Target, a small nuclear ribonucleoprotein (Sm) from Thermoprotei: MSLLADVTRRFNAELLNMINKEVRITTSTGTTYQGTLVGIDNSLNVMLVDAVNNRNEKFPRVLIMGHAIIDIVLVQEFVDLREFARYIDKYFPGMVKYVEEANIVQVGNVKVTTAGIEGSGPLAKRVKELFDEFMSKRKT

Starting antibody Fv: VH: EVQLVQSGAEVKKPGASVKVSCKASGYTFTSYAMHWVRQAPGQGLEWIGGIMPEYDSTIYRRKFQGRVTMTADTSTSTVYMELSSLRSEDTAVYYCARAESRSRFYWGQGTLVTVSS VL: DVQVTQSPSSLSASVGDRVTITCRSSQSSLEPTGKPDISWYLHKPGKAPQLLIYEASTRASGVPDRFSGSGSGTDFTLTISSLQPEDFATYYCMQNDPGPLTFGQGTKVEIK

Predicted complex (target, then binder):
């Protein structure tokens, strides 16, 4: 009983880790959708936002019924923080440091990691905007 | 014309603190980072850190972390650098420098800080 | 941090001489399509350092055309084509590509 409960808990944790991340879903008809996973229910129905199918048709939202899902693939984007440090430095001359051993970018007192922006206030907001801009240019 | 005018020379004893000012004119003070660089006798130039007045945000070279504090007063367009727990090796000329770009810096005249017992 | 090494540490020259100072960075510039963020400064005792060259080769406003900069990758050069009396000073290269700022140890140009 405790082994089965432990396995179920691990599976659900992995499933939750996919929430708010980019996924690609293949359906039983062979249509694929790629978008941000925002919800999964008990029947494995899933909601994607900003989705694109394999014909390059765009959808603000799509609900995919669980019985039609073949697989859900987490799409992992490489984040080159060294390249980001280069990109953002022109906005903050001399105030950007790439700390190679920790793989972080420091913009003044704001820290950027592969997990996101650490810090608050107007500078953190500005850095977040520039990071999102940097990431959007890489997708096209 | 961009001008950076620094406070006068200081003589301090080991263990004391010094606060050097840098008054800026001729540009929009809050739009540019201000850096501090020092030159010890017989040595090259060494970057200490910088401040973005718009954000009141600082970055310090690791060597100085914990001993240096940089502040900005937007009402007087003045940046301050305070260095605490002074040692004889902190004897140097301290410069403020405005970063117009990553490679274009404009400097103050320098402030000699002498640390002697 | 990126290490920057200047050569020579000092030199003696006469008015009218051609002077060449080199700057070697421990790491290549990260600028993929633009000019390297390498700059050259002239410094005299009691004076503010004066910007001569930025982006490796661009002369700053008001700087005489006897001053020129060149180089790419890790190797950069400041050239003074015909040394003038006011050019006897210490010269520094600075890199900021990537940060933090680092400087060469300086090159003192003295009267022979």
């Amino acid at each position: 009983m405790s082994l089965l409960a432990d396995v179920t808990r691990r599976f659900n944790a992995e499933l939750l880790n996919m929430i708010n991340k980019e996924v690609r879903i293949t359906t039983s008809t062979g249509t694929t959708y790629q978008g941000t996973l925002v919800g999964i229910d008990n029947s494995l129905n899933v909601m994607l936002v900003d989705a694109v199918n394999n014909r390059n048709e765009k959808f603000p939202r799509v609900l995919i019924m669980g019985h039609a899902i073949i697989d859900i693939v987490l799409v992992q984007e490489f984040v080159d923080l060294r390249e980001f440090a280069r990109y953002i430095d022109k906005y903050f001359p001399g105030m950007v440091k790439y700390v190679e051993e920790a793989n972080i970018v420091q913009v003044g007192n704001v820290k950027v990691t592969t997990a996101g922006i650490e810090g608050s206030g107007p500078l953190a907001k500005r850095v977040k905007e520039l990071f999102d801009e940097f990431m959007s240019k890489r997708k096209t | 014309e961009v001008q950076l005018v620094q406070s006068g020379a200081e003589v301090k004893k080991p263990g004391a603190s010094v606060k050097v000012s840098c008054k800026a004119s001729g540009y929009t003070f809050t739009s540019y980072a201000m850096h501090w660089v020092r030159q010890a006798p017989g040595q090259g130039l060494e970057w200490i850190g910088g401040i973005m007045p718009e954000y009141d945000s600082t970055i310090y070279r690791r060597k100085f972390q914990g001993r240096v504090t940089m502040t900005a007063d937007t009402s007087t367009s003045t940046v301050y650098m305070e260095l605490s727990s002074l040692r004889s090796e902190d004897t140097a000329v301290y410069y403020c420098a405005r970063a117009e770009s990553r490679s274009r810096f404009y400097w103050g005249q320098g402030t000699l800080v002498t640390v002697s017992s | 941090d990126v290490q920057v090494t200047q050569s020579p540490s000092s030199l003696s020259a006469s008015v009218g001489d051609r002077v060449t100072i080199t700057c070697r960075s421990s790491q290549s510039s990260l600028e993929p399509t633009g000019k390297p963020d390498i700059s050259w400064y002239l410094h005299k005792p009691g004076k503010a350092p004066q910007l001569l060259i930025y982006e490796a080769s661009t002369r700053a406003s008001g700087v005489p055309d006897r001053f020129s900069g060149s180089g790419s990758g890790t190797d950069f050069t400041l050239t003074i084509s015909s040394l003038q009396p006011e050019d006897f000073a210490t010269y520094y290269c600075m890199q900021n590509d990537p940060g933090p700022l680092t400087f060469g140890q300086g090159t003192k140009v003295e009267i022979k």

The site centers on a target loop running from F92 to V96, flanked by a charged helix bearing R82, R86, D89 and K90 and by another bearing P122 and L123. Antibody residues are marked HC or LC for the heavy or light chain and numbered sequentially along each; unmarked residues belong to the target. All structures and effects on binding here are computed, not measured.

At the start, HC A33, HC H35, HC M52 and HC I59 surround M95, while HC Y55 lies against F92, P122 and L123. On the charged helix, HC R102 pairs with D89, and LC E31, LC D37 and LC D97 form salt bridges with R86. Each variant is compared with the parent sequence, the best design so far.

Were the binder to take on HC I51→M and HC I59→K, the predicted result would be a large loss of binding. In CDR-H2, HC I51 only grazes M95, whereas HC I59 rests against it. A charged lysine may suit that nonpolar neighbor poorly, but the variant has no reliable pose, and the two swaps cannot be judged separately.

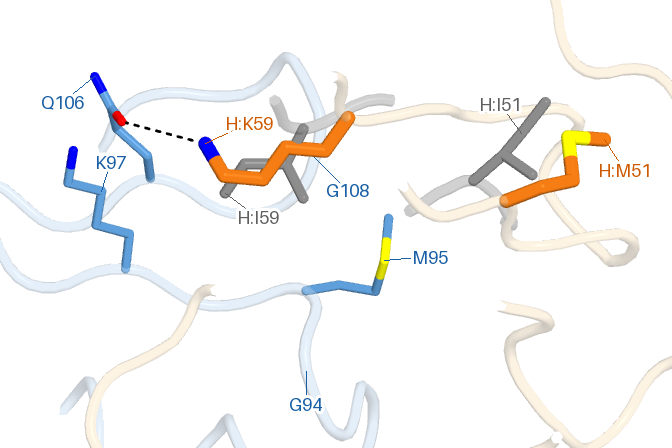
HC I59→K and HC I51→M, with old side chains gray, new ones orange, and target residues including M95, K97 and Q106 blue. In every panel, a dashed line is a polar contact in that particular model; the text counts only contacts that most of the models share.

The LC L30→P variant's modelled grip is about as tight as before, so the parent sequence stays. Proline takes over leucine's contact with R82 from CDR-L1. The salt bridge from LC D37 to R86 disappears at no evident cost, which suggests that it is dispensable.

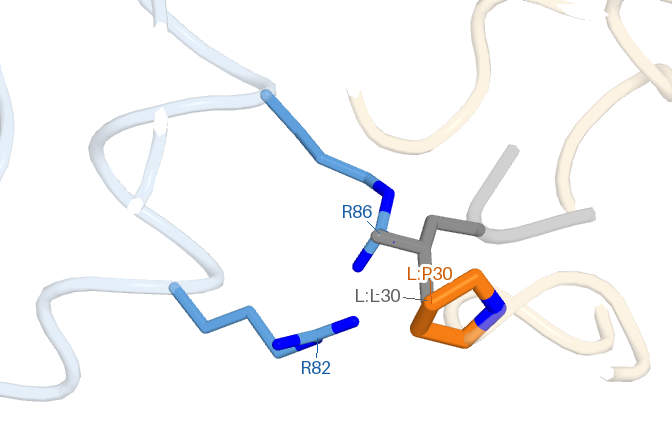
LC L30→P beside target R82 and R86.

HC T58→I is flagged for a predicted loss of affinity. Threonine and isoleucine alike only brush M95, G108 and N109, so the contacts do not explain the result. The threonine hydroxyl may help CDR-H2 hold its shape.

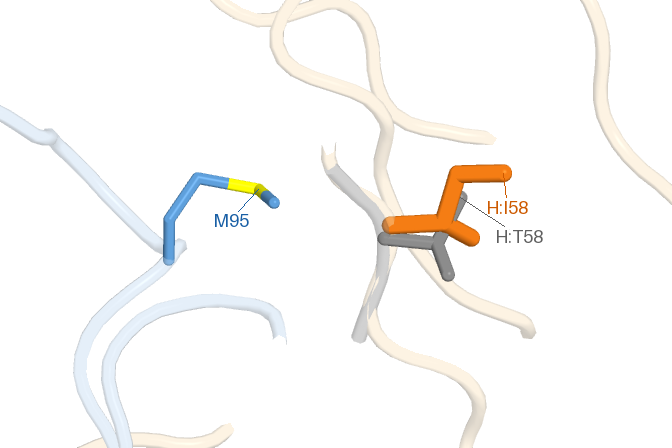
HC T58→I near target M95.

For the binder carrying HC G50→W and HC T58→N, computed association is strongly disfavored relative to the parent sequence. Both original residues sit at the fringe of M95, and the variant cannot be placed on the target with confidence. Tryptophan may be too large for a space that held glycine, although the loss of threonine could also contribute.

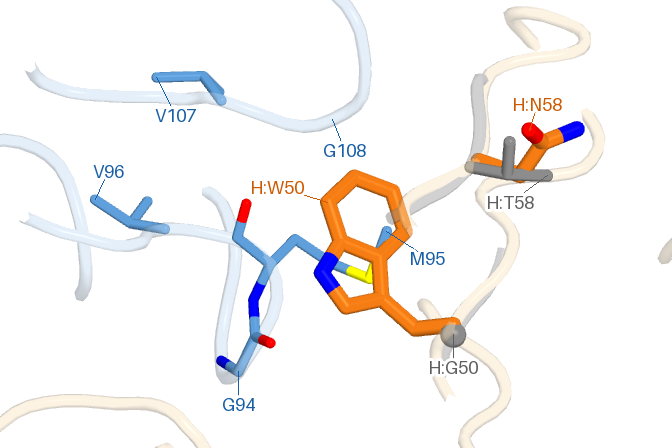
HC G50→W and HC T58→N laid onto the parent's pose, with target G94, M95, V96, V107 and G108.

Together, HC I51→R and LC D37→E render the binder less sticky in the prediction. The first puts a charge where isoleucine skimmed M95, and the second lengthens an acid that paired with R86. Either might disturb the local fit, but there is no dependable pose to show how.

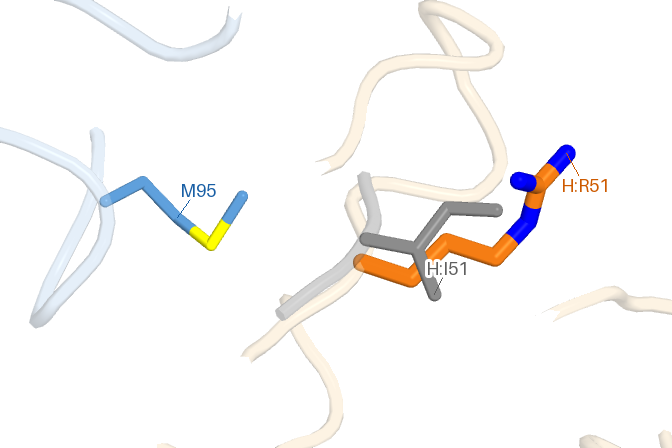
HC I51→R near target M95.

Predicted affinity following HC S57→G decreases. In the parent sequence, this CDR-H2 serine hydrogen bonds to N109, including its backbone. Glycine removes the hydroxyl and allows more backbone motion, which could unsettle the loop; the variant's own contacts are uncertain.

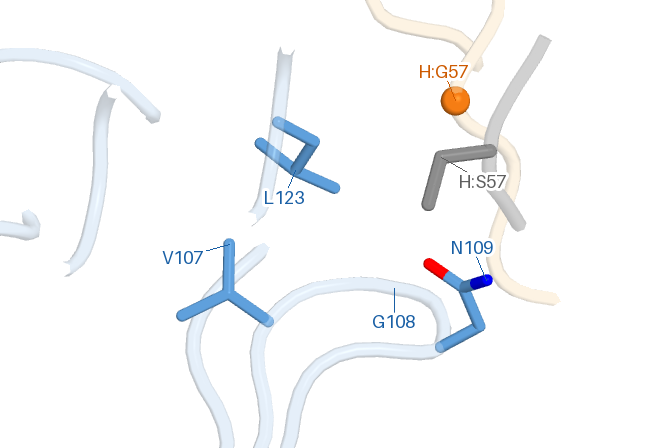
HC S57→G with target V107, G108, N109 and L123.

Were the binder to adopt LC D37→N and LC N96→H, the expected result would be better binding. LC N96, in CDR-L3, was only just within reach of D89, P93 and G94. Histidine hydrogen bonds to D89 and the backbone of G94, and settles against P93 and G94. Meanwhile, neutral LC N37 gives up the R86 salt bridge and merely grazes D89.

Elsewhere, LC P98 gains contact with A85, HC R102 no longer sits close to the like charge of R86, and HC S57 loses its bonds to N109. A ring that can both pack and hydrogen bond is a plausible source of the gain, though neither swap is tested alone. Both enter the parent sequence.

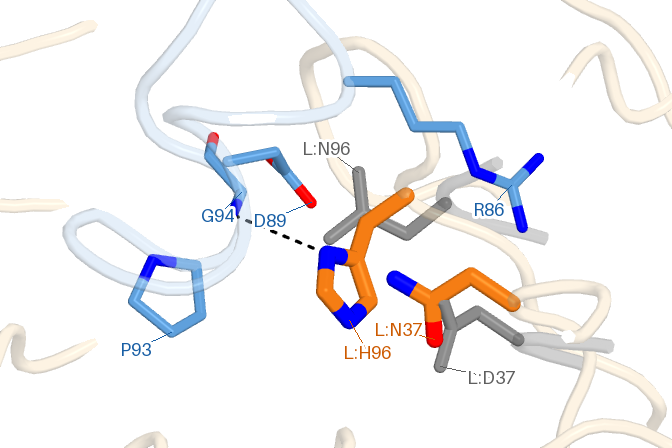
LC N96→H and LC D37→N with target R86, D89, P93 and G94.

The LC G99→A variant's predicted grip is tighter than before. Both residues make the same backbone-to-backbone hydrogen bond with V96. The new contacts arise elsewhere: HC R102 lies against D89 and K90, and LC P98 reaches D89. Alanine permits fewer backbone shapes than glycine, so it may steady CDR-L3 in a useful one. This swap is carried forward.

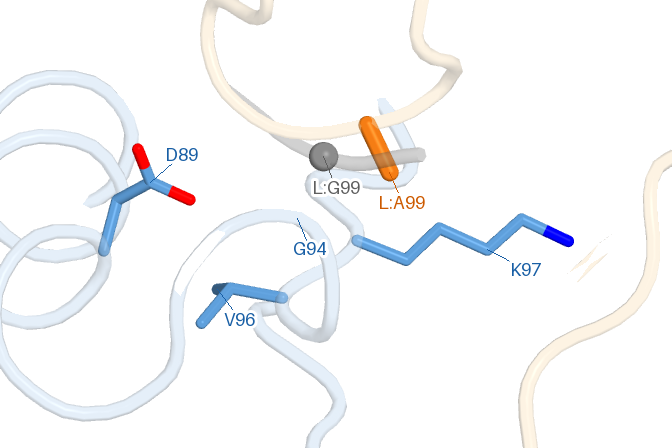
LC G99→A with target D89, G94, V96 and K97.

The pair LC E31→F and LC A99→P is flagged for a large predicted affinity loss. LC E31 has no lasting target contact in this parent sequence, and phenylalanine scarcely reaches D89. LC P99 touches G94 and V96 but loses the backbone hydrogen bond, consistent with proline having no amide hydrogen to donate. LC H96 also loses its packing against G94, HC R102 slips from D89 and K90, and LC D97 approaches the like-charged D89. A distorted CDR-L3 is a reasonable explanation, though the phenylalanine may share the blame.

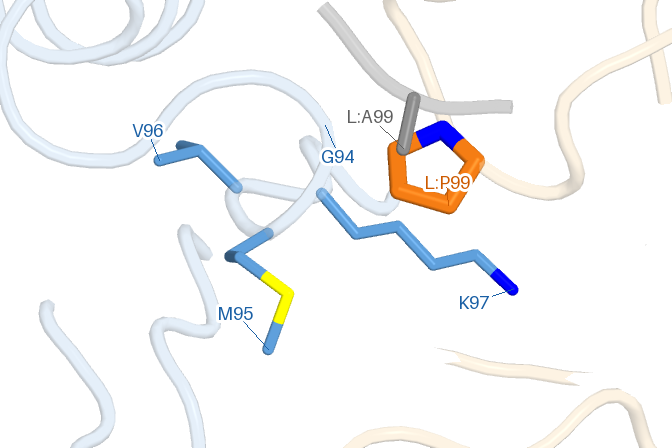
LC A99→P with target G94, M95, V96 and K97.

With LC P98→W and LC A99→N, modelled association is heavily disfavored relative to the parent sequence. LC P98 nestles among A85, D89 and V96, whereas tryptophan spreads across R82, A85, R86 and Y98. Asparagine keeps the V96 backbone bond, adds one to G94 and meets V96 and K97. However, LC H96 loses its bond to D89 and its packing against P93 and G94. The added contacts seem to displace more valuable ones.

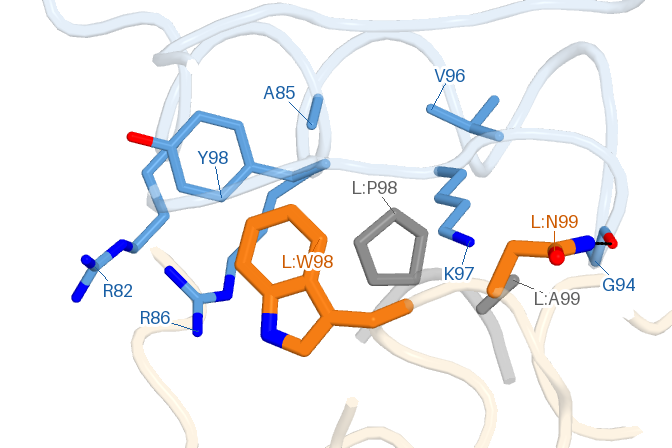
LC P98→W and LC A99→N with target residues including R82, A85, R86, V96 and Y98.

In the prediction, HC T58→I with LC P98→A makes the binder far less sticky. The HC position stays marginal to M95, while LC A98 gives up A85 and D89 and only skims V96 and Y98. HC R102 loses K90, and LC H96 loses P93. The proline ring probably supplies both packing and rigidity, but the HC swap was already unfavorable alone in an earlier parent.

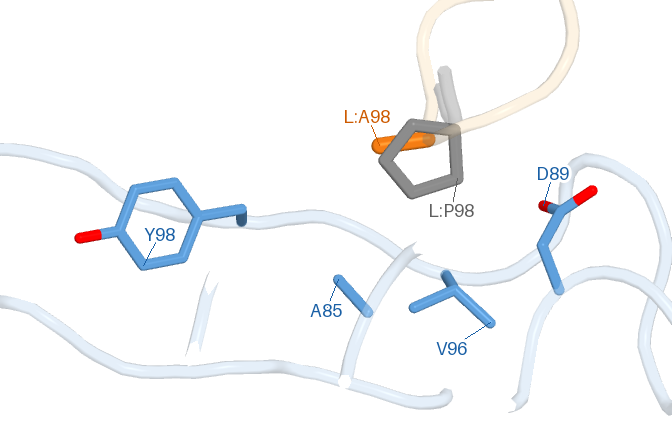
LC P98→A with target A85, D89, V96 and Y98.

Computed affinity following HC S57→D and LC P98→W falls sharply. Aspartate turns the serine's now faint contacts into hydrogen bonds with N109 and packing against G108, N109 and L123. Tryptophan again trades D89 and V96 for R82, R86 and Y98. LC H96 again loses its D89 bond, and HC R102 loses its packing against D89 and K90. The recurrence suggests that bulk at LC position 98 disrupts the arrangement around D89.

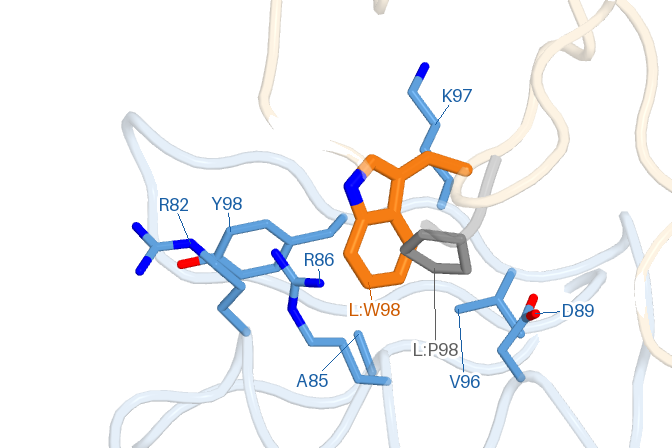
LC P98→W with target residues including R82, R86, D89 and Y98.

Were the binder to take on HC I59→M and LC T33→H, binding would be expected to weaken. Methionine keeps the M95 contact and extends to Q106 and G108, while neither residue at LC position 33 engages the target steadily. HC S57 regains its bonds to N109, but HC R102 loses its packing against D89 and K90, and LC D97 exchanges its R86 salt bridge for proximity to acidic D89. Gains on one side of the site may come at the expense of the charged helix.

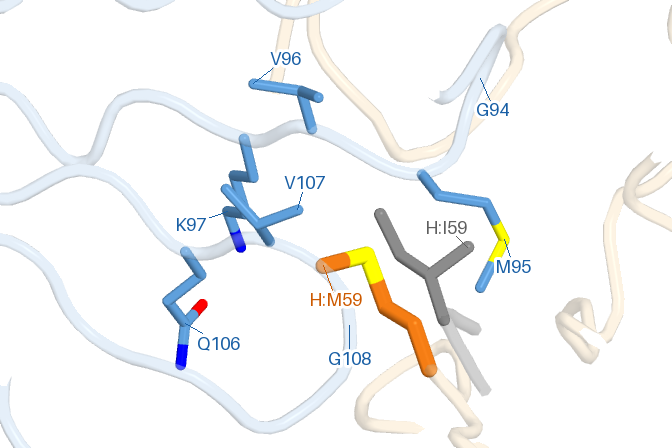
HC I59→M with target residues including M95, Q106 and G108.

HC H35→D with LC S28→N is flagged for a steep drop in predicted affinity. HC H35, in CDR-H1, hydrogen bonds to the P93 backbone and lies against G94 and M95, while LC S28 hardly meets R86. Aspartate lacks the ring and would normally be unable to donate a bond to a backbone carbonyl. That makes it the likelier cause, but the swaps come together and yield no trustworthy pose.

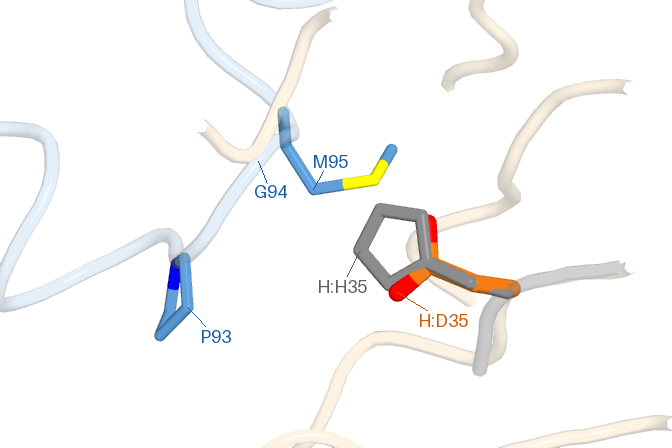
HC H35→D laid onto the parent's pose, with target P93, G94 and M95.

The best design carries LC D37→N, LC N96→H and LC G99→A. It is predicted to bind far better than the start, with moderate confidence in the modelled interface.

Its sequence: VH: EVQLVQSGAEVKKPGASVKVSCKASGYTFTSYAMHWVRQAPGQGLEWIGGIMPEYDSTIYRRKFQGRVTMTADTSTSTVYMELSSLRSEDTAVYYCARAESRSRFYWGQGTLVTVSS VL: DVQVTQSPSSLSASVGDRVTITCRSSQSSLEPTGKPNISWYLHKPGKAPQLLIYEASTRASGVPDRFSGSGSGTDFTLTISSLQPEDFATYYCMQHDPAPLTFGQGTKVEIK

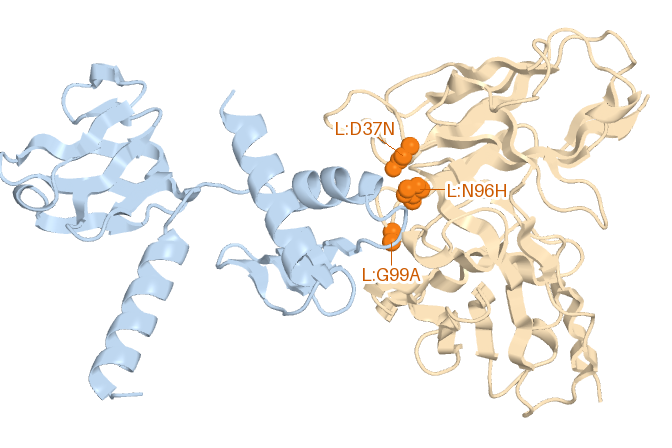
The final complex, with the target pale blue, the binder pale orange and the side chains changed from the start as orange spheres.

For this target, the predictions favor nonpolar side chains around M95 and the neighboring F92, P122 and L123, supplied by HC A33, HC M52, HC Y55 and HC I59. At P93 and G94, they favor rings that pack and hydrogen bond, HC H35 and LC H96, supported by HC A99 and LC L101. On the charged helix, the preferred arrangement has acidic LC D97 paired with R86, LC H96 bonded to D89 and the long HC R102 side chain against D89 and K90. CDR-L3 does best with compact LC P98 and with a small LC A99 that keeps its backbone bond to V96.

The predictions disfavor HC S57→G and HC T58→I. On the less direct evidence of paired swaps, they also argue against new charge or bulk around M95, tryptophan or alanine at LC position 98, and proline or asparagine at LC position 99. Extra contacts are not favored when they cost the existing ones around D89.